Designing a nanobody against a plasmid stabilization system protein

The target is a plasmid stabilization system protein, possibly a single domain of it: MSFQVRLNKKIRSILFSLPRSHQVRIGGLIDKLSENPYPSKARFVAISSANFDIKKCKGHQTRFRVQLGEYRLIYEVDEPNQLVLILKLDTRGDAY

The starting binder is a nanobody of 120 residues: QVQLQESGGGLVQPGGSLRLSCTASESNAILLYQGWYRQISGKERELVARIYPDVGAIDYSDSVKGRFTITRDNTKNTVYLQMNSLKRGDTAVYYCNALELIWFTFKFIWGQGTQVTVSS

Folding the sequences together gives this model.
Amino acid sequence: MSFQVRLNKKIRSILFSLPRSHQVRIGGLIDKLSENPYPSKARFVAISSANFDIKKCKGHQTRFRVQLGEYRLIYEVDEPNQLVLILKLDTRGDAY
Amino acid sequence: QVQLQESGGGLVQPGGSLRLSCTASESNAILLYQGWYRQISGKERELVARIYPDVGAIDYSDSVKGRFTITRDNTKNTVYLQMNSLKRGDTAVYYCNALELIWFTFKFIWGQGTQVTVSS
Repeated sequence: MSFQVRLNKKIRSILFSLPRSHQVRIGGLIDKLSENPYPSKARFVAISSANFDIKKCKGHQTRFRVQLGEYRLIYEVDEPNQLVLILKLDTRGDAY
Repeated sequence: QVQLQESGGGLVQPGGSLRLSCTASESNAILLYQGWYRQISGKERELVARIYPDVGAIDYSDSVKGRFTITRDNTKNTVYLQMNSLKRGDTAVYYCNALELIWFTFKFIWGQGTQVTVSS
């Protein structure tokens, strides 16, 4: 009933080298993505996931970004397979 | 992947205390958090408390703050939930859980649950 959440190979070590303050937010983010990966007021089961700012990426129907401190995490939703794939971590705040 | 063994449930009067424990088997995975959820009859499973072992941070649901305390013994891979000032509304099945990263997949791991009943 929930989404499986996966990382691509390049992201694993980068995600866990972030400052410690981000690690609590990572746990809550995984809860949110597993339950409902879309931007909505849909039911949240984890308290820490209630504050995630999720936006759809321009030109994409199934790719989203979420702010994680000074970083942005980009992920893809494969709804037919109930899968969320975390693709990259973006540290630049420039227009894209 | 980790297996979770939990214990400590039972029957207690309002105002009483119980201590739950949950032991995780050895694992090579990165453990993001370990903690407790509960399911009150007729409701969806909800967070009670969890601990993030790498940073030592702890989350509590608002309904248990000040009454429940979660602690972790890293040498035994065991999490304890001390439940004080129990109320009838705390009656539920309590599930130990963990979130691990195994290779490149996040896994939610659940115990079998233990019944806590608060009744006079």

The site combines a target strand, Q4 to L7, with a helical surface that includes K9, R12, F16, R20, Q23, V24, G27, I30, D31 and S34. The binder's CDR3 runs along the strand, while CDR1 and CDR2 meet the helical surface. Numbering is sequential along each chain, with no antibody scheme, and "position" always refers to the binder. Every structure and binding effect described here is predicted by computation, not measured.

1. The replacements are L to D at position 101 and F to M at position 106. L101 touches target L7, R12 and F16, and F106 touches target V5, L7 and I30. Relative to the starting design, our current lead, the pair is likely very detrimental to binding. No reliable pose emerges. A charge in a largely nonpolar patch and the loss of a ring are both plausible costs.

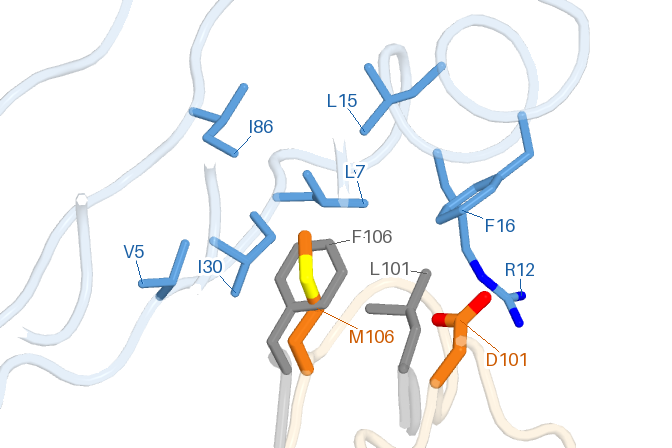
L to D at 101 and F to M at 106, overlaid on the earlier pose near target V5, L7, F16 and I30, with old side chains gray, new ones orange and target residues blue. Dashes in these pictures mark polar contacts in a single prediction; some don't hold up in repeat predictions, and the text doesn't count them.

2. F becomes P at position 104, and F becomes I at position 108. F104 lies against target K9 and R12 and hydrogen-bonds, backbone to backbone, with target L7. F108 covers target I30, D31 and S34. This variant is likely a looser binder than the current lead. P104 keeps the backbone bond but loses the packing, and I108 only grazes target D31 and S34, so reduced coverage is the probable cause.

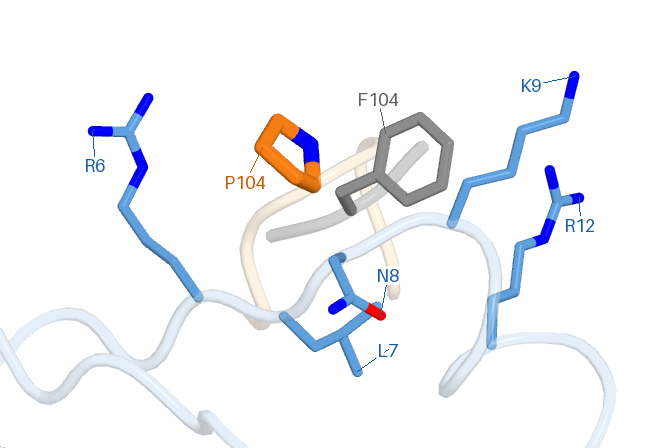
F to P at 104, beside target L7, K9 and R12.

3. Y changes to D at position 52, and F to L at position 106. Y52 rests on target V24, and F106 on target V5, L7 and I30. The predicted interaction is much weaker than the current lead's. The complex has no dependable model, perhaps because two nonpolar patches lose their aromatic partners at once.

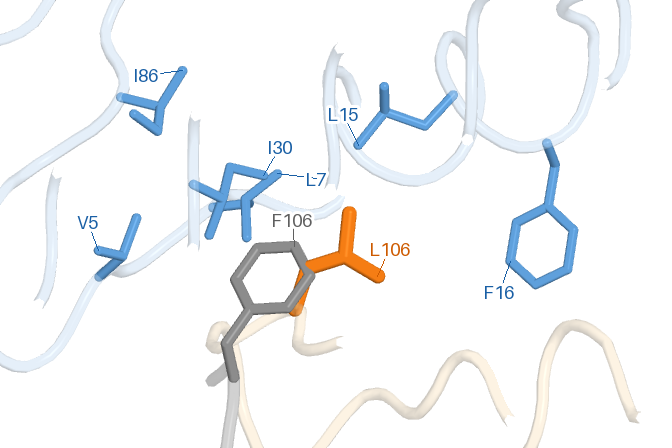
F to L at 106, near target V5, L7 and I30.

4. This variant has D to T at position 59, F to S at position 104 and T to P at position 105. D59 brushes target V24 and S48, F104 touches target K9 and R12, and T105 touches target Q4 and R6. The set is likely to harm binding severely, and the binder cannot be placed with confidence. Proline may distort the stretch that pairs with the target strand, though its effect is not isolated.

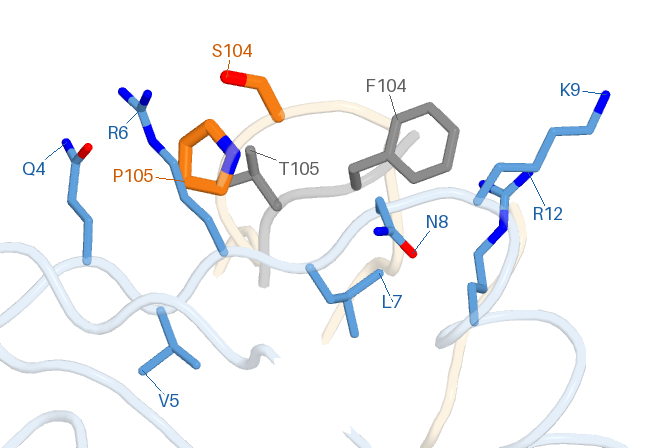
F to S at 104 and T to P at 105, along target Q4 to K9.

5. F becomes Y at position 104, next to target K9 and R12, and F becomes R at position 106, against target V5, L7 and I30. The outcome is a binder likely far looser than the current lead, with no trustworthy pose. Arginine is the more obvious suspect, since burying a charge among nonpolar side chains is costly.

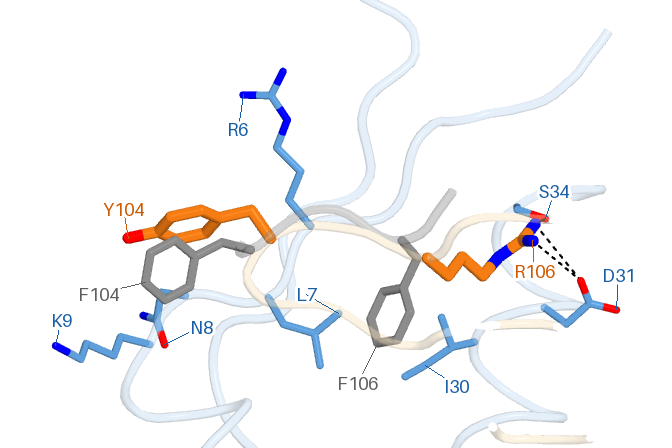
F to Y at 104 and F to R at 106, near target L7, K9, I30 and D31.

6. The replacements are L to I at position 32, F to D at position 104 and F to L at position 106. L32 touches target F16, while the two rings flank target L7. Binding is predicted to be much weaker, and the pose is uncertain. Any attraction of D104 to target K9 and R12 apparently cannot offset the other changes.

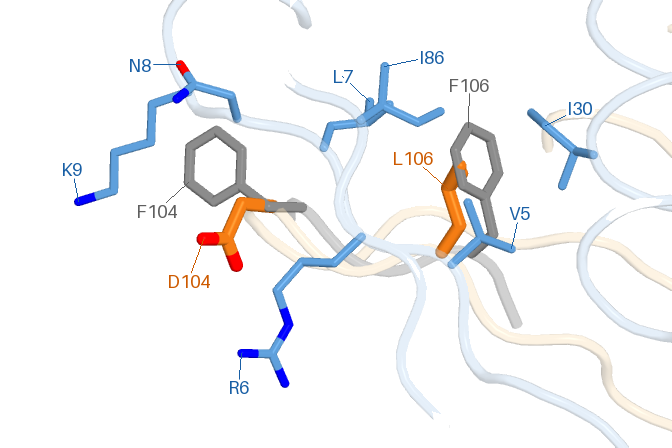
F to D at 104 and F to L at 106, near target V5, L7, K9 and I30.

7. T changes to M at position 105, which touches target Q4 and R6, and F to T at position 108, which covers target I30, D31 and S34. The pair is likely detrimental to binding. M105 keeps the same partners, but T108 just reaches target S34, and binder L32 leaves target F16. The lost packing probably outweighs a few contacts gained elsewhere.

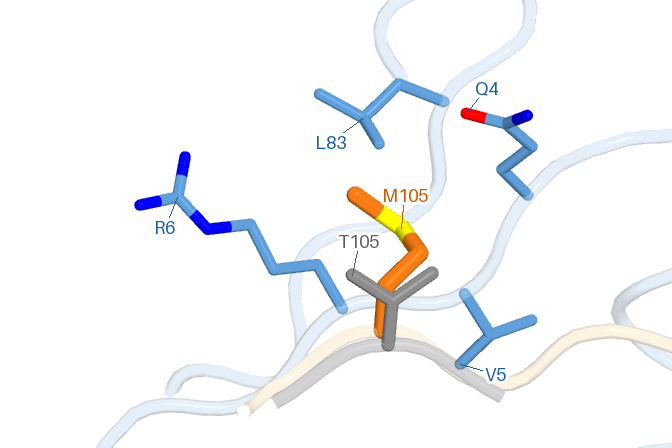
T to M at 105, beside target Q4 and R6.

8. Y becomes F at position 33, and F becomes T at position 104. Y33 touches target G27 and hydrogen-bonds to target D31, and F104 touches target K9 and R12. This variant is likely a tighter binder and becomes the current lead, carrying both replacements forward. F33 keeps only target G27, but binder Y37 takes over the bond to target D31. T104 retains the ring's partners and the backbone bond to target L7. Its beta-branched side chain may suit an extended backbone, although neither replacement can be credited alone.

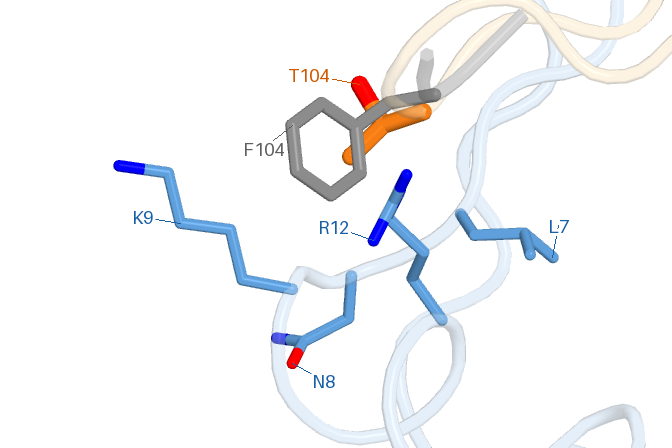
F to T at 104, beside target L7, K9 and R12.

9. This variant has D to M at position 54 and F to Q at position 108. D54 touches target F16 and hydrogen-bonds to target Q23, and F108 covers target I30, D31 and S34. The modelled interaction is far weaker than the current lead's. M54 keeps only target F16, and Q108 trades its packing for a hydrogen bond to target D31. That bond seems a poor substitute for a broad ring.

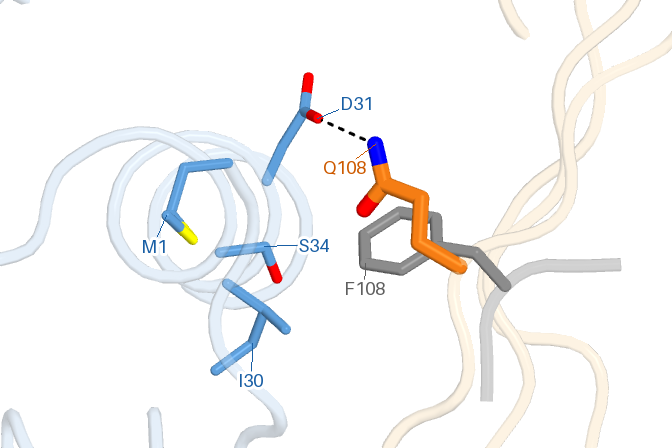
F to Q at 108, near target I30, D31 and S34.

10. R changes to Q at position 50, and F to W at position 106. R50 forms a salt bridge with target D31 and a hydrogen bond with target S48. F106 sits among target V5, L7, L15 and I30. The pair is likely highly unfavorable for binding, and no convincing pose results. Glutamine cannot form the salt bridge, and tryptophan may be too large for the pocket.

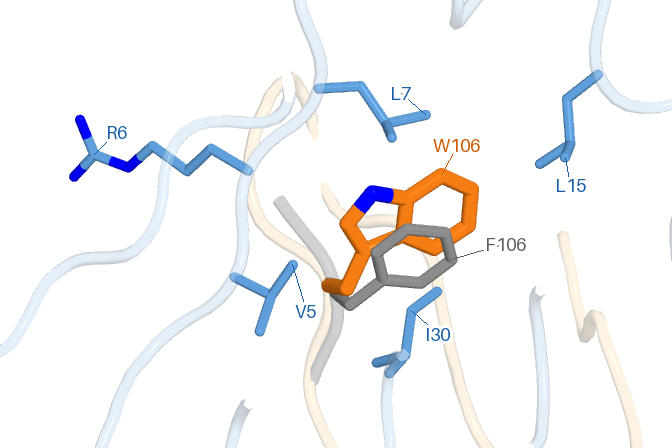
F to W at 106, overlaid on the earlier pose among target V5, L7, L15 and I30.

11. L becomes S at position 101, which now touches target L7, and F becomes A at position 108, over target I30, D31 and S34. The binder is likely much looser than the current lead, and its placement is unresolved. Both replacements shrink nonpolar side chains, presumably leaving too little surface to bury.

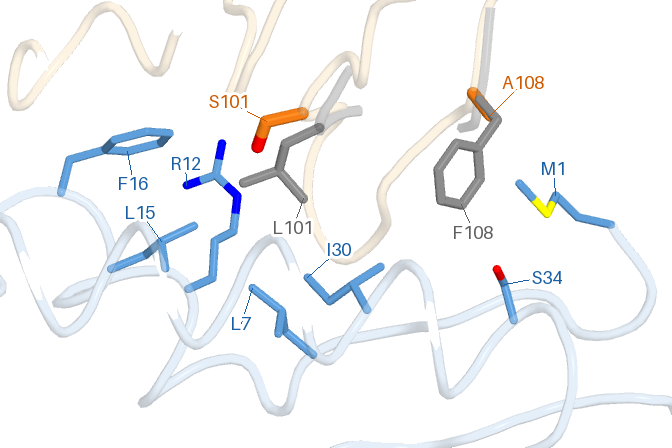
L to S at 101 and F to A at 108, overlaid on the earlier pose near target L7, F16, I30 and S34.

12. The replacements are I to V at position 30, D to A at position 54 and T to V at position 104. Binder I30 and D54 touch target F16, D54 also bonds to target Q23, and T104 touches target K9 and R12. The predicted interaction is stronger, so all three pass into the new current lead. V30 and A54 stay on target F16, and binder L101 regains it. V104 keeps the backbone bond, and its side chain shifts onto target L7. More nonpolar surroundings for target F16 and L7 may explain the gain, despite the lost bond to target Q23.

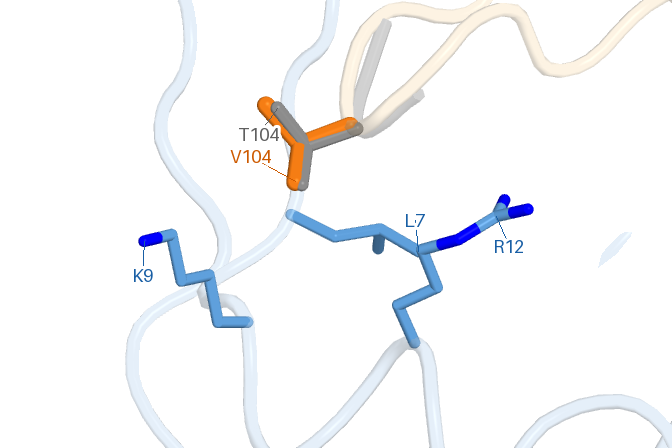
T to V at 104, beside target L7, K9 and R12.

13. V changes to W at position 55, against target R20 and Q23, and F to G at position 108, over target I30, D31 and S34. Together they are likely very damaging to binding. W55 reaches target L15, F16 and V24 and hydrogen-bonds to target Q23. However, G108 holds no lasting contact, binder V30 and L32 leave target F16, and binder F33 leaves target G27. The large ring may displace CDR1 while glycine removes an anchor.

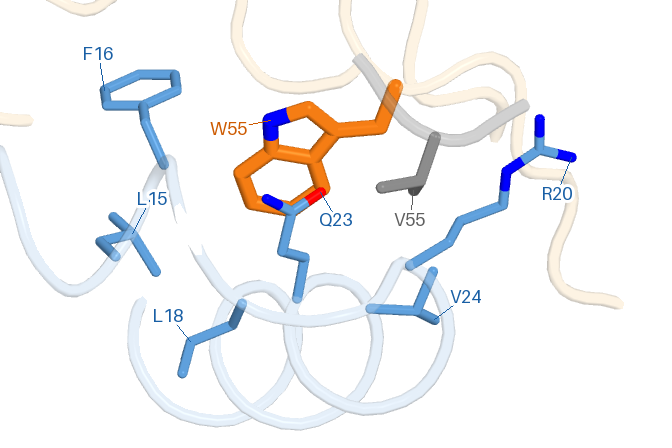
V to W at 55, among target L15, F16, R20, Q23 and V24.

14. V becomes Y at position 30, on target F16, and V becomes W at position 104, on target L7. The expected outcome is a far looser binder than the current lead. Both rings keep these partners, with Y30 adding target R12 and W104 adding target K9, while binder A54 loses target F16. Crowding is possible, but the contacts do not explain so large a drop.

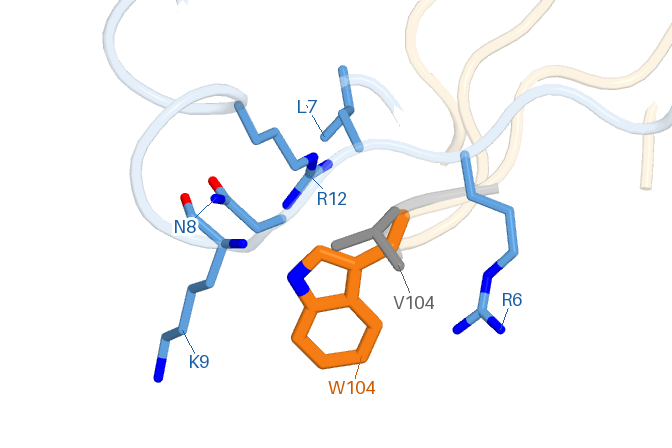
V to W at 104, beside target L7, K9 and R12.

15. This variant has Y to T at position 52 and D to F at position 59. Y52 lies across target Q23, V24 and G27 and hydrogen-bonds to the backbone of target V24. D59 has no stable partner. The computed interaction is much weaker, with no reliable pose. Threonine is probably too short to do the tyrosine's work, and the part played by F59 is unknown.

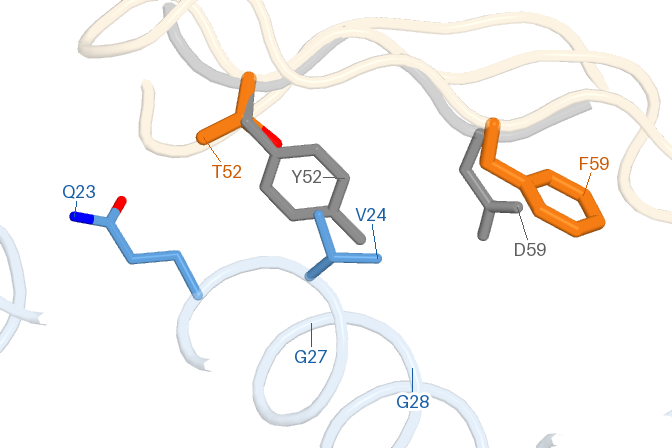
Y to T at 52 and D to F at 59, overlaid on the earlier pose near target Q23, V24 and G27.

16. R changes to T at position 50, the salt-bridge partner of target D31, and V to Q at position 104, on target L7. The pair is likely strongly detrimental to binding. T50 makes no steady contact, and binder Y37 also releases target D31. Q104 keeps the backbone bond, but its side chain moves to target K9. Leaving target D31 without these polar partners is a plausible major cost.

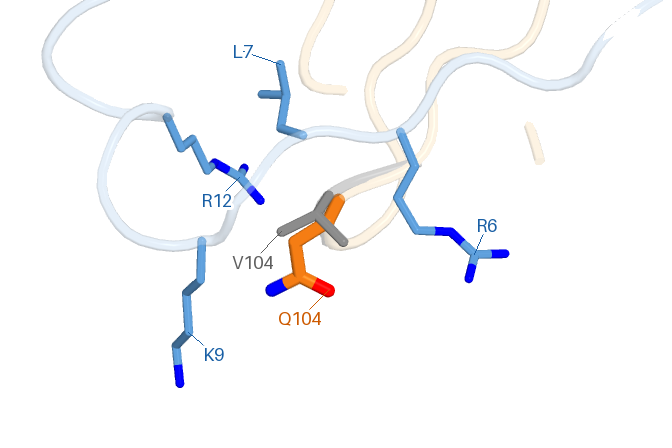
V to Q at 104, near target L7, K9 and R12.

17. The replacements are L to F at position 101, F to L at position 106 and F to H at position 108. L101 touches target L7, R12 and F16, F106 touches target V5, L7, L15 and I30, and F108 covers target I30, D31 and S34. This binder is likely far looser than the current lead. F101 keeps the same partners. L106 retains its backbone bond to target V5 but packs only against target I30, and H108 swaps packing for a bond to target D31. Both nonpolar patches appear underfilled.

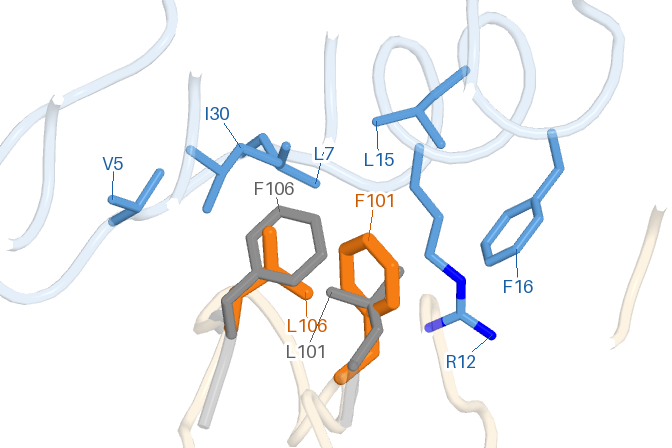
L to F at 101 and F to L at 106, among target V5, L7, L15, F16 and I30.

18. F returns to Y at position 33, where it touches target G27, and D becomes M at position 59, which has no steady contact. The predicted interaction is stronger than the current lead's, and both replacements are kept. Y33 takes back the hydrogen bond to target D31 from binder Y37, and M59 packs against target V24. Since that bond merely changes hands, the new nonpolar contact may matter more, but the two effects are not separated.

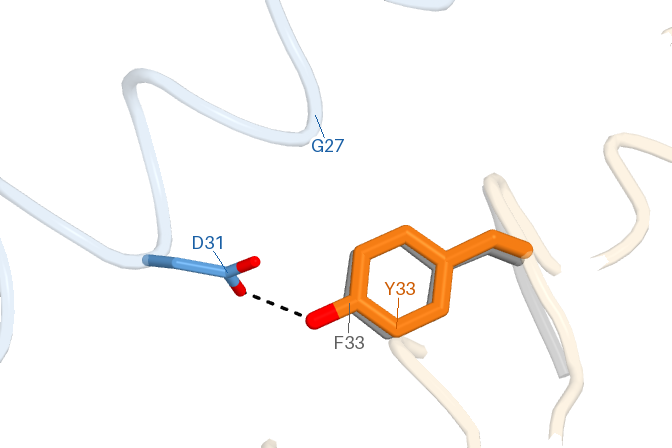
F to Y at 33, beside target G27 and D31.

Variant 18 is the best design overall, with a confidently modelled interface and predicted binding far better than the start. Its net replacements are I to V at position 30, D to A at position 54, D to M at position 59 and F to V at position 104.

Its sequence is: QVQLQESGGGLVQPGGSLRLSCTASESNAVLLYQGWYRQISGKERELVARIYPAVGAIMYSDSVKGRFTITRDNTKNTVYLQMNSLKRGDTAVYYCNALELIWVTFKFIWGQGTQVTVSS

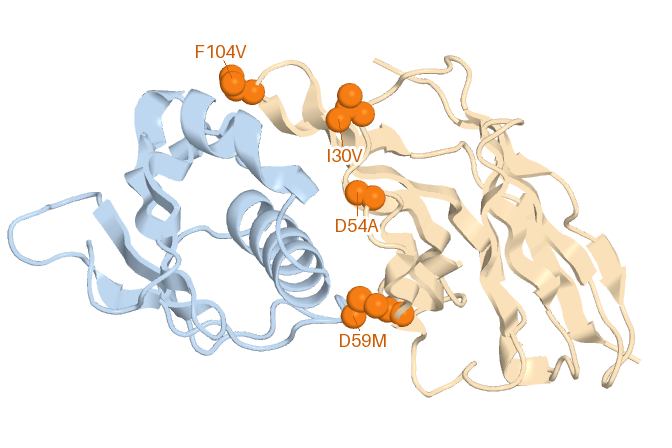
The whole final complex, with the target pale blue, the binder pale orange and the side chains that differ from the start as orange spheres.

Because every variant combines replacements, the preferences of single positions remain inferences. The predictions favor a CDR3 that pairs its backbone with target V5 and L7 through positions 106 and 104. They favor F at 106, filling the pocket of target V5, L7, L15 and I30, and F at 108, covering target I30, D31 and S34. Position 104 does best with a compact, beta-branched V or T.

On the helical surface, the predictions favor modest nonpolar side chains around target F16, namely V30, L32, A54 and L101. Target D31 is best served by binder R50 and a tyrosine hydroxyl, and target V24 by binder Y52 and M59. The changes to avoid are replacing F106, F108, R50 or Y52, putting a polar residue at 101, and adding large rings at 30, 55 or 104. In these models, an extra hydrogen bond does not make up for lost aromatic packing.